The binder covers a largely hydrophobic surface on an Actinomycetes DJ-1/PfpI domain-containing protein, formed by a strand and the helices and loops around it.

Target sequence: MSKVQAYNHLDRADELTVDVTTGDARAGDFAALVLPGGVANGDQLRTQPAAVAFVKAFADTGKPIAVICHGGWVLIEADLVRGRRLTSWRSLQTDYRNAGATWVDEEVVVDGTGGFTLISSRKPDDLPAFDKELLNALE

Starting minibinder, 88 residues: EFSDDEREFLRLLKSLLILADGADDDIAVEEATDDDGNVYIRFDGSDAAFPVDYADDDPVSLSDYVFIFALRRTRSGRRIDPIPYRRR

Here is the predicted structure of the unmutated complex.
């Protein structure tokens, strides 16, 4: 059961860098990724080699990735935004431009370039639009 | 008491559970304790639960972890899998 597995991951605090390559969580098993916001969440994820590697591996499947607020820092670290049109929390504007993306101020942006669909939003108030596009991408 | 980052995380998670379960956006977010003393964040109307603290020697706090969420299709709908990474 997925609920039991998520519980077990958190249950083993000293093993919580559970490798996405172990067989407990494989990129092929998932239909989409969602990269949550939060300053600390985004900042810490981009420094975690296992998280960056998982995001890269998932992008290679061609399945959709949805990102909100500060969640984009790990995408920048993975070099997955070059040439894309996207949005984020406004403080990431320069980061995205320096990484080769076109940042826009919209509640949701859907970008189909680069081998997978990238759905991006700015802040929690944008969640209704975010979720609508995520559902659309999941078919 | 949740921090600003934790509230943002819970708003996103609530939104995804509504998407996965088809529920309205009035799903309640609660702290709950099981019979063993483990503490969870629960979403009333969903079977999703995130351990936050354990009664034994090794408590787990939501603030100790950062997450990616993965969605999978199931026969009955969609399921949210939180993938935790311990904060440095």
């Amino acid at each position: 059961m997925s609920k039991v597995q998520a519980y077990n991951h958190l249950d083993r605090a000293d093993e919580l860098t559970v490798d996405v390559t172990t067989g407990d969580a494989r990129a092929g098993d998932f239909a989409a990724l969602v990269l949550p916001g939060g300053v600390a969440n985004g900042d810490q994820l981009r420094t975690q080699p296992a998280a960056v590697a998982f995001v890269k591996a998932f992008a290679d499947t061609g399945k959709p990735i949805a990102v909100i607020c500060h969640g984009g820092w790990v995408l920048i670290e993975a070099d997955l935004v070059r040439g894309r049109r996207l949005t984020s929390w406004r403080s990431l504007q320069t980061d995205y431009r320096n990484a080769g993306a076109t940042w826009v101020d919209e509640e949701v942006v859907v970008d189909g370039t680069g081998g997978f669909t990238l759905i991006s939003s700015r802040k929690p108030d944008d969640l209704p639009a975010f979720d609508k596009e995520l559902l659309n991408a999941l078919e | 008491e949740f921090s600003d980052d934790e509230r943002e995380f819970l708003r996103l998670l609530k939104s995804l559970l509504i998407l996965a379960d088809g529920a309205d956006d009035d799903i309640a977010v609660e702290e709950a304790t099981d019979d063993d003393g483990n503490v969870y964040i629960r979403f009333d109307g969903s079977d999703a639960a995130f351990p936050v603290d354990y009664a034994d020697d090794d408590p787990v706090s939501l603030s100790d972890y950062v997450f990616i969420f993965a969605l999978r299709r199931t026969r009955s709908g969609r399921r949210i899998d939180p993938i935790p990474y311990r904060r440095r």

The binder's third strand pairs with target Ala31, Ala32 and Val34, while its helix lies against target Pro36, Pro124 and Asp131. Nothing here is measured in a laboratory: structures are predicted, and each effect is judged by the model's score for the interface. Each step makes replacements in the parent, the best design so far.

## Step 1: T33R + F67Y

Binder Thr33, in the first strand, has no stable target contact; third-strand Phe67 hydrogen-bonds through its backbone to target Asn41. The variant is superior by the score and becomes the parent. Tyr67 keeps that bond and Arg33 stays uninvolved, but the binder shifts and its Arg11 gains a hydrogen bond to the target Pro124 backbone. Neither replacement can be credited alone.

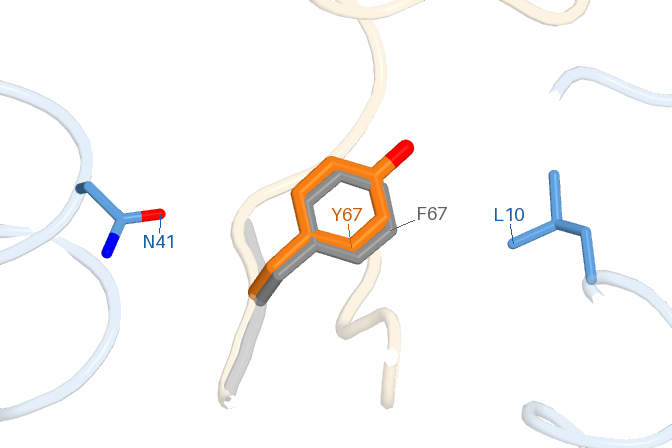
F67Y near target Leu10 and Asn41, with the old side chain gray, the new one orange and target residues blue. These views use one predicted model apiece and draw its polar contacts as dashes; the text counts only contacts that most of the models share.

## Step 2: R11K + P51A

On the binder helix, Arg11 contacts target Pro124 and forms a salt bridge with target Asp125; loop residue Pro51 grazes target Ala6. Predicted binding is weaker, so the parent stays. Lys11 retains only the packing, and Ala51 makes no lasting contact. The shorter lysine may be unable to reproduce arginine's polar interactions.

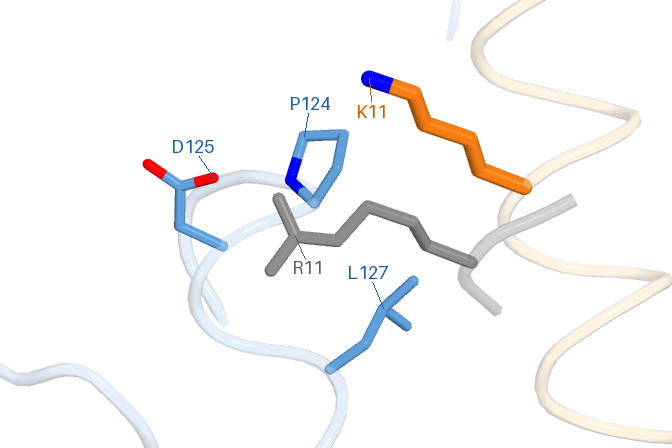
R11K beside target Pro124, Asp125 and Leu127.

## Step 3: Y54L + Y67M + R73W + I80M

Binder Tyr67 bonds to target Asn41, and Arg73 to the target Leu138 backbone. Ile80 brushes target Tyr7, while loop residue Tyr54 is uninvolved. By the model, this variant is far less likely to bind, and it is dropped. It cannot be placed reliably; losing Arg73's hydrogen bond is one possible cause.

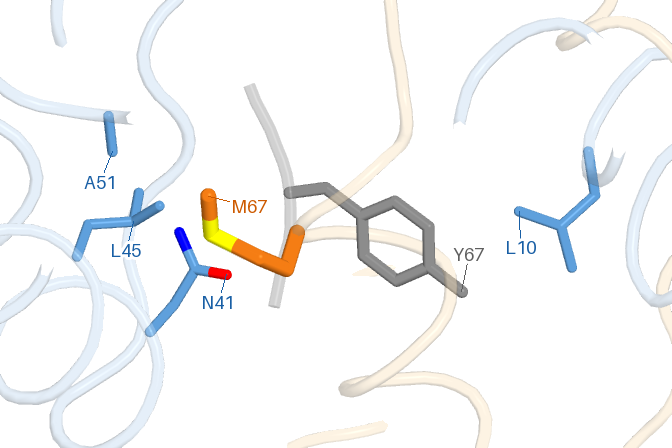
Y67M overlaid on the parent's pose, near target Asn41 and Leu45.

## Step 4: L71I

Binder Leu71, in the third strand, pairs its backbone with target Ala31 and Ala32. The variant is predicted to bind more tightly and is carried forward. Ile71 keeps the pairing and packs against target Ala32, Val34, Leu134 and Leu138. Its β-branched shape probably suits both the strand and this hydrophobic patch. Meanwhile, the binder helix trades Asp5's contacts with target Gly38 through Ala40 for others at target Lys132 and Leu135.

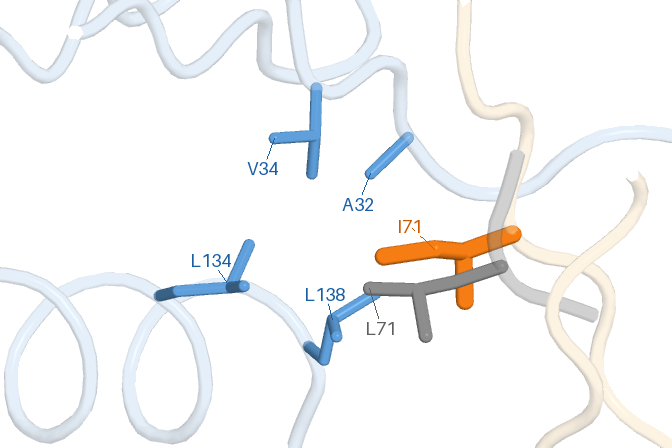
L71I among target Ala32, Val34, Leu134 and Leu138.

## Step 5: A20P + E31S + A49K + R78E

Binder Ala20 rests on target Pro36, and Arg78 on target Leu135; Glu31 and Ala49 touch the target only lightly. The combination is far inferior by the score and is discarded. No dependable pose emerges, though proline could plausibly distort the helix at position 20.

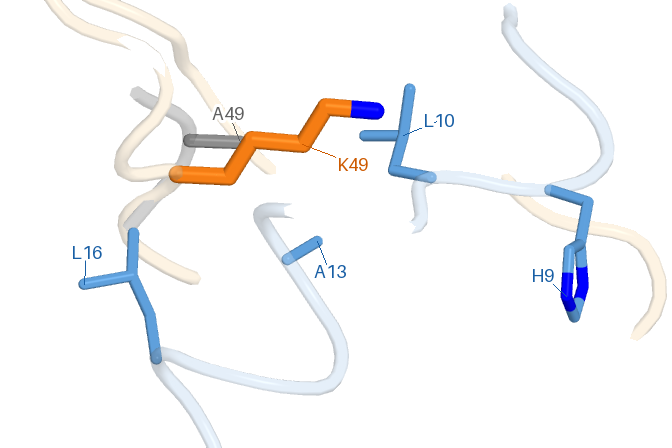
A49K overlaid on the parent's pose, near target Leu10 and Leu16.

## Step 6: L10D + I68E + R72F + R79P

Third-strand Ile68 sits among target Leu33, Leu35, Leu45 and Phe54, and helical Leu10 meets target Asp131 and Leu135. Binder Arg72 forms a salt bridge with target Asp19, which binder Arg79 skims. Modelled binding is much weaker, and the parent stands. The placement is uncertain, but putting carboxylates against hydrophobic surface is probably costly.

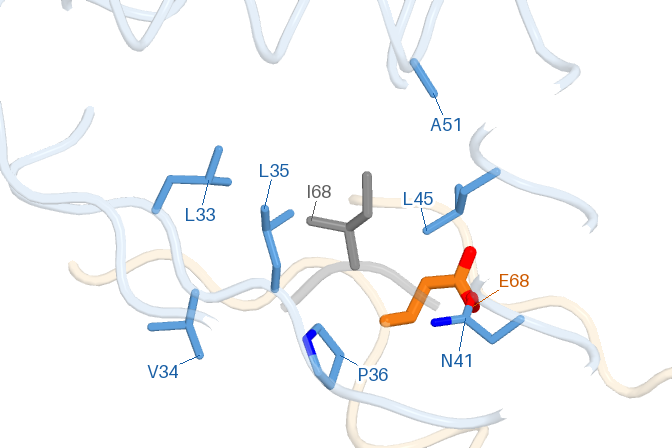
I68E with target Leu33, Leu35 and Leu45.

## Step 7: A32L

Binder Ala32, in the first strand, just reaches target Leu10. The score is essentially unchanged, and the replacement is not kept. Leu32 packs against target Asn8 and Leu16, suggesting that extra contact here adds little.

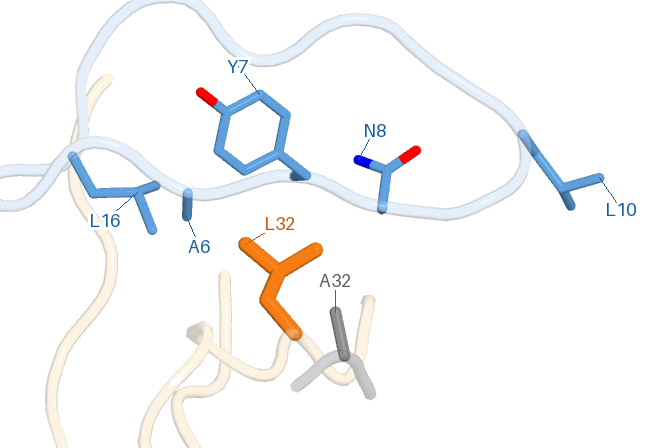
A32L near target Asn8, Leu10 and Leu16.

## Step 8: L17V

Leu17, on the binder helix, lies against target Pro36. The model rates the variant less likely to bind, so leucine stays. Val17 only grazes target Pro36 and target Ile68. Valine is probably too short here, and it also favors helices less.

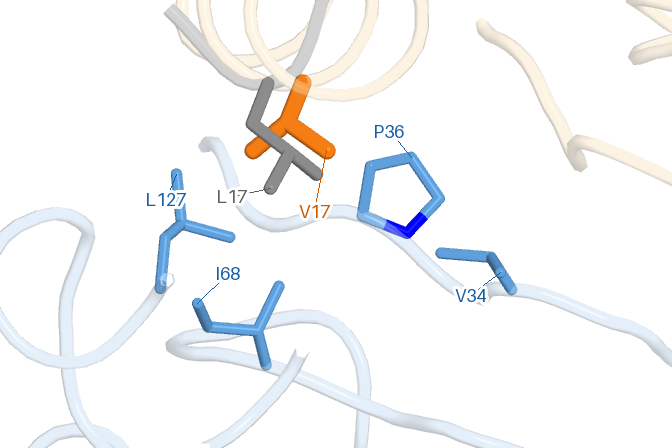
L17V near the target's Pro36 and Ile68.

## Step 9: E30K + A32Y + A49V + I71L

Binder Glu30, Ala32 and Ala49 make glancing contacts, whereas Ile71 fills the patch around target Leu134. Far inferior by the score, this variant is set aside. Leu71 keeps the backbone pairing but loses target Val34, Leu134 and Leu138, and the helix contacts exchanged in step 4 revert. Undoing that step likely contributes, although the other replacements, which make little or no contact, may add to the loss.

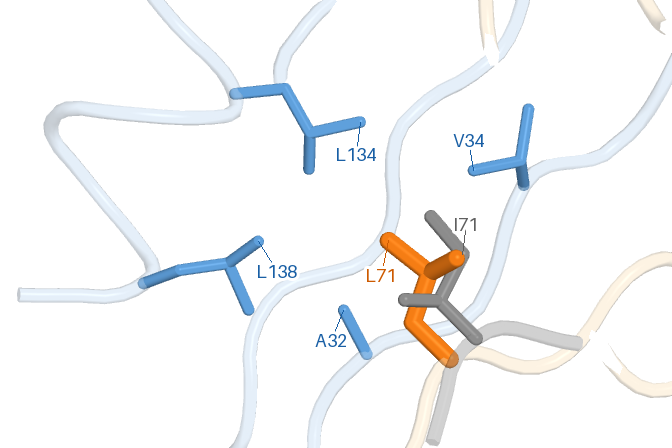
I71L among target Ala32, Val34, Leu134 and Leu138.

## Step 10: A32L + R42E + I83V + Y85T

In the binder's fourth strand, Ile83 meets target Phe54, and Tyr85 covers target Leu45, Ala50 and Ala51. Binder Ala32 and Arg42 have little or no contact. The variant is predicted to bind much more weakly and is dropped. Without a trustworthy pose, reduced packing by the smaller Val83 and Thr85 remains a conjecture.

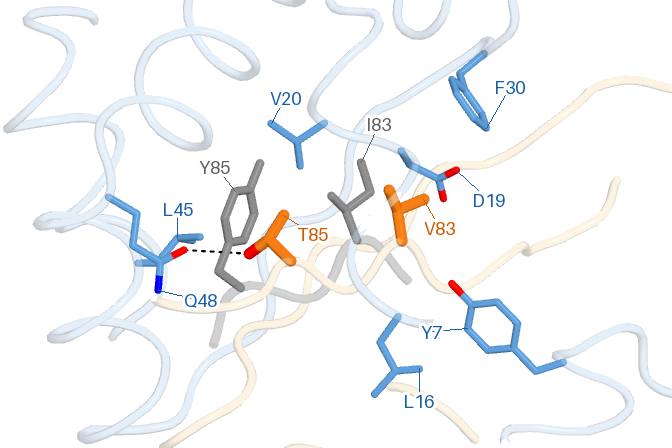
Y85T + I83V near target Phe30, Leu45 and Gln48.

## Step 11: L13M + I68F + R73I + R78V

Binder Leu13 touches target Val34, Ile68 occupies the pocket at target Leu35, Arg73 bonds to target Leu138, and Arg78 meets target Leu135. The result is inferior by the score and is not retained. Met13 and Phe68 reach more target residues, but Ile73 loses the hydrogen bond and Val78 disengages. Those losses may outweigh the added packing, or phenylalanine may crowd the pocket.

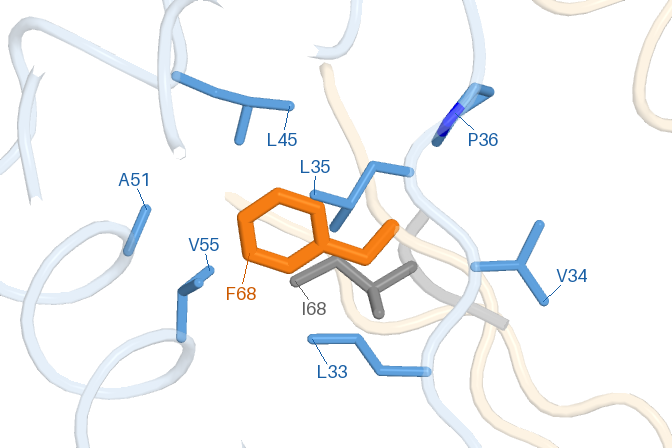
I68F among target Leu33, Leu35, Leu45 and Val55.

## Step 12: I68L + A70P

Both positions lie in the binder's pairing strand, with Ile68 in its pocket and Ala70 against target Phe30. Binding becomes far less likely by the model, leaving the parent in place. Leu68 moves from target Leu33 and Leu35 toward Ala51 and Val55, while Pro70 adds target Leu33. Proline may distort the strand, though the leucine could also matter.

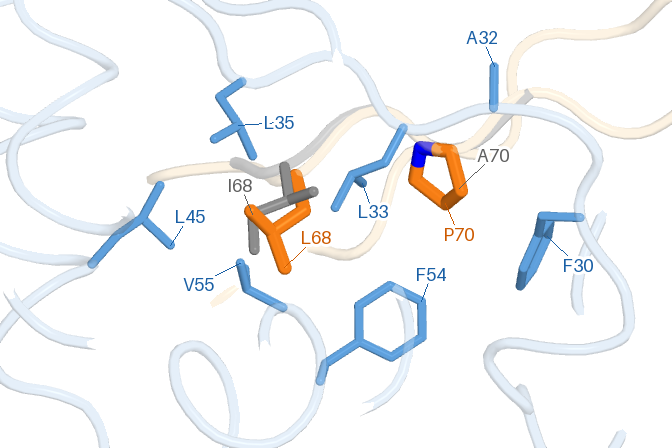
I68L + A70P with target Phe30, Leu33, Leu35 and Phe54.

## Step 13: D25E + E31L + D47E + V66S

Third-strand Val66 contacts target Asn41, Gln44 and Leu45. Binder Glu31 brushes target Ala6 and Tyr7, and the binder's loop aspartates are uninvolved. This variant is superior by the score and becomes the parent. Ser66 keeps target Asn41 and Leu45, the other new residues make no stable contact, and binder Asp5 again hydrogen-bonds to the backbone of target Val39 and Ala40. Those bonds also return in step 9, so they alone do not explain the gain.

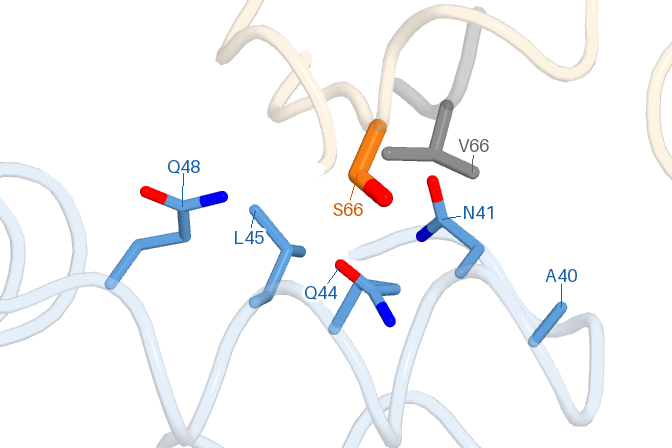
V66S beside target Asn41, Gln44 and Leu45.

## Step 14: K14E

Lys14, on the binder helix, has no persistent target contact in this parent. Predicted binding is about the same, and lysine stays. Glu14 is equally unengaged, which probably explains why charge reversal is tolerated.

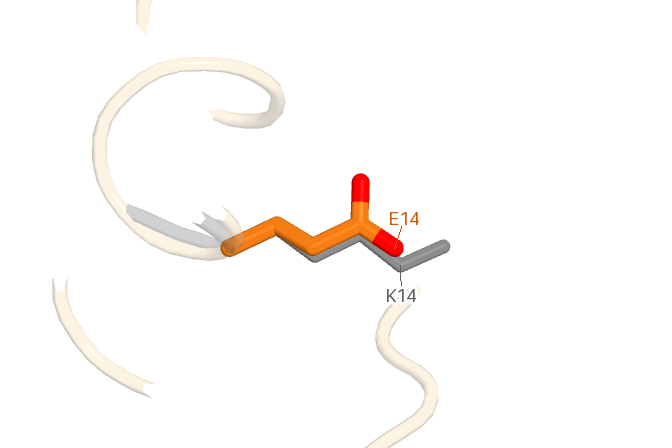
K14E, with no target residue close enough to draw.

## Step 15: A32L + A70P

Binder Ala32 now lacks stable contact, while Ala70 rests on target Phe30. The model finds the pair far less likely to bind, and it is discarded. No reliable pose results. Because A32L alone is neutral on an earlier parent, suspicion falls on proline disrupting the pairing strand.

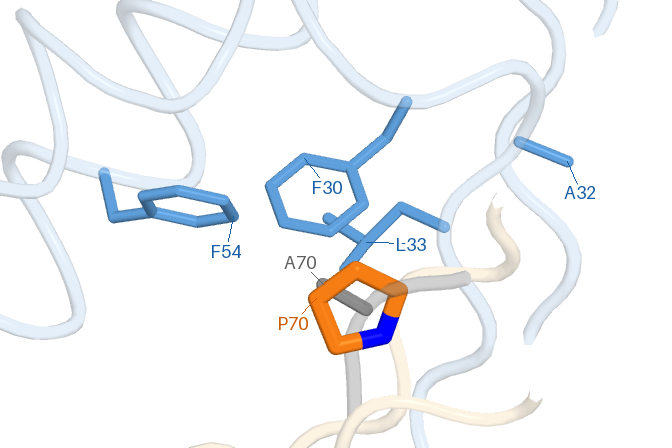
A70P near target Phe30, Ala32 and Leu33.

## Step 16: A48S

Ala48, in a binder loop, lightly touches target Val4. The variant scores about level with the parent, which is retained. Ser48 has no lasting contact, suggesting that this touch matters little.

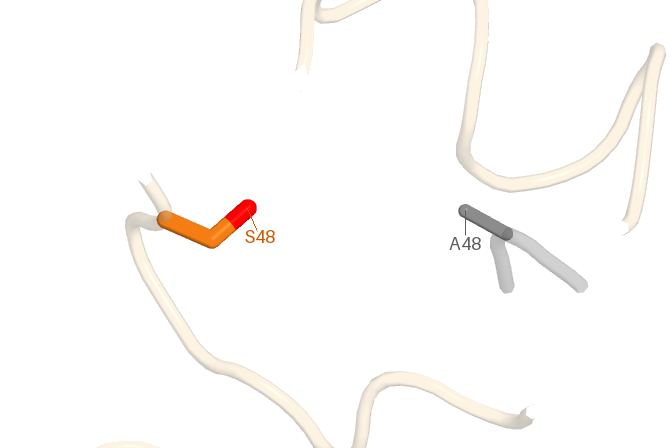
A48S, with the old binder overlaid on the new pose and no target residue near enough to draw.

## Step 17: R79L

Binder Arg79, in the fourth strand, does not consistently touch the target. Expected binding hardly changes, so arginine remains. Leu79 is also unengaged, and new contacts elsewhere, with target Asp29 and Leu16, apparently add little.

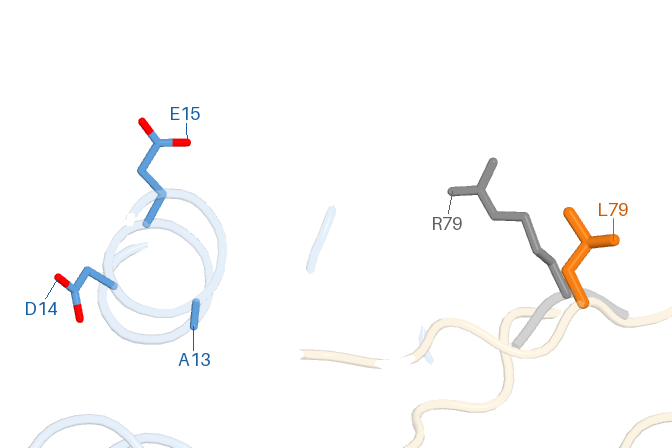
R79L with target Ala13, Asp14 and Glu15.

## Step 18: A49I + S66G + Y67K + I68R

Binder Ser66 and Tyr67 meet target Asn41, binder Ile68 fills its hydrophobic pocket, and loop residue Ala49 is free. The variant is far inferior by the score and is rejected. The model gives no credible placement; burying arginine and loosening the strand with glycine are plausible causes.

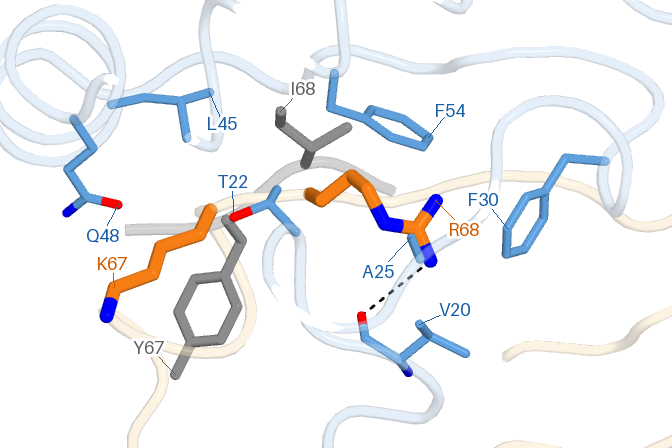
I68R + Y67K near target Phe30, Leu45 and Phe54.

## The resulting design

The best design comes from step 13 and carries D25E + E31L + T33R + D47E + V66S + F67Y + L71I. It is far superior to the start by the score, with a confidently predicted interface.

Final sequence: EFSDDEREFLRLLKSLLILADGADEDIAVELARDDDGNVYIRFDGSEAAFPVDYADDDPVSLSDYSYIFAIRRTRSGRRIDPIPYRRR

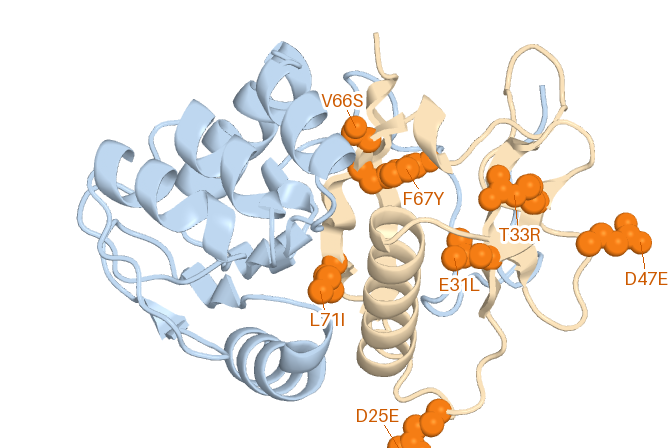
The final complex, with the target pale blue, the binder pale orange and side chains differing from the start as orange spheres.

The predictions favor a binder strand whose Phe69 and Ile71 pair with the target backbone. Isoleucine at binder position 71 is the one individually isolated gain. Ile68 in the hydrophobic pocket, a small Ala70, hydrogen-bonding Arg73 and bulky Ile83 and Tyr85 also appear worth keeping, although they are changed only in combinations.

On the binder helix, the predictions favor leucine's reach at position 17 and probably arginine at 11, facing target Asp125. Binder Leu12, Leu16 and Leu19 supply hydrophobic packing, and Asp5, Glu8 and Ser15 supply hydrogen bonds, though none is varied. Single replacements at binder positions 14, 32, 48 and 79 make little difference. The predictions argue against proline in the pairing strand, charge at position 68, and assuming that more contacts make a better design.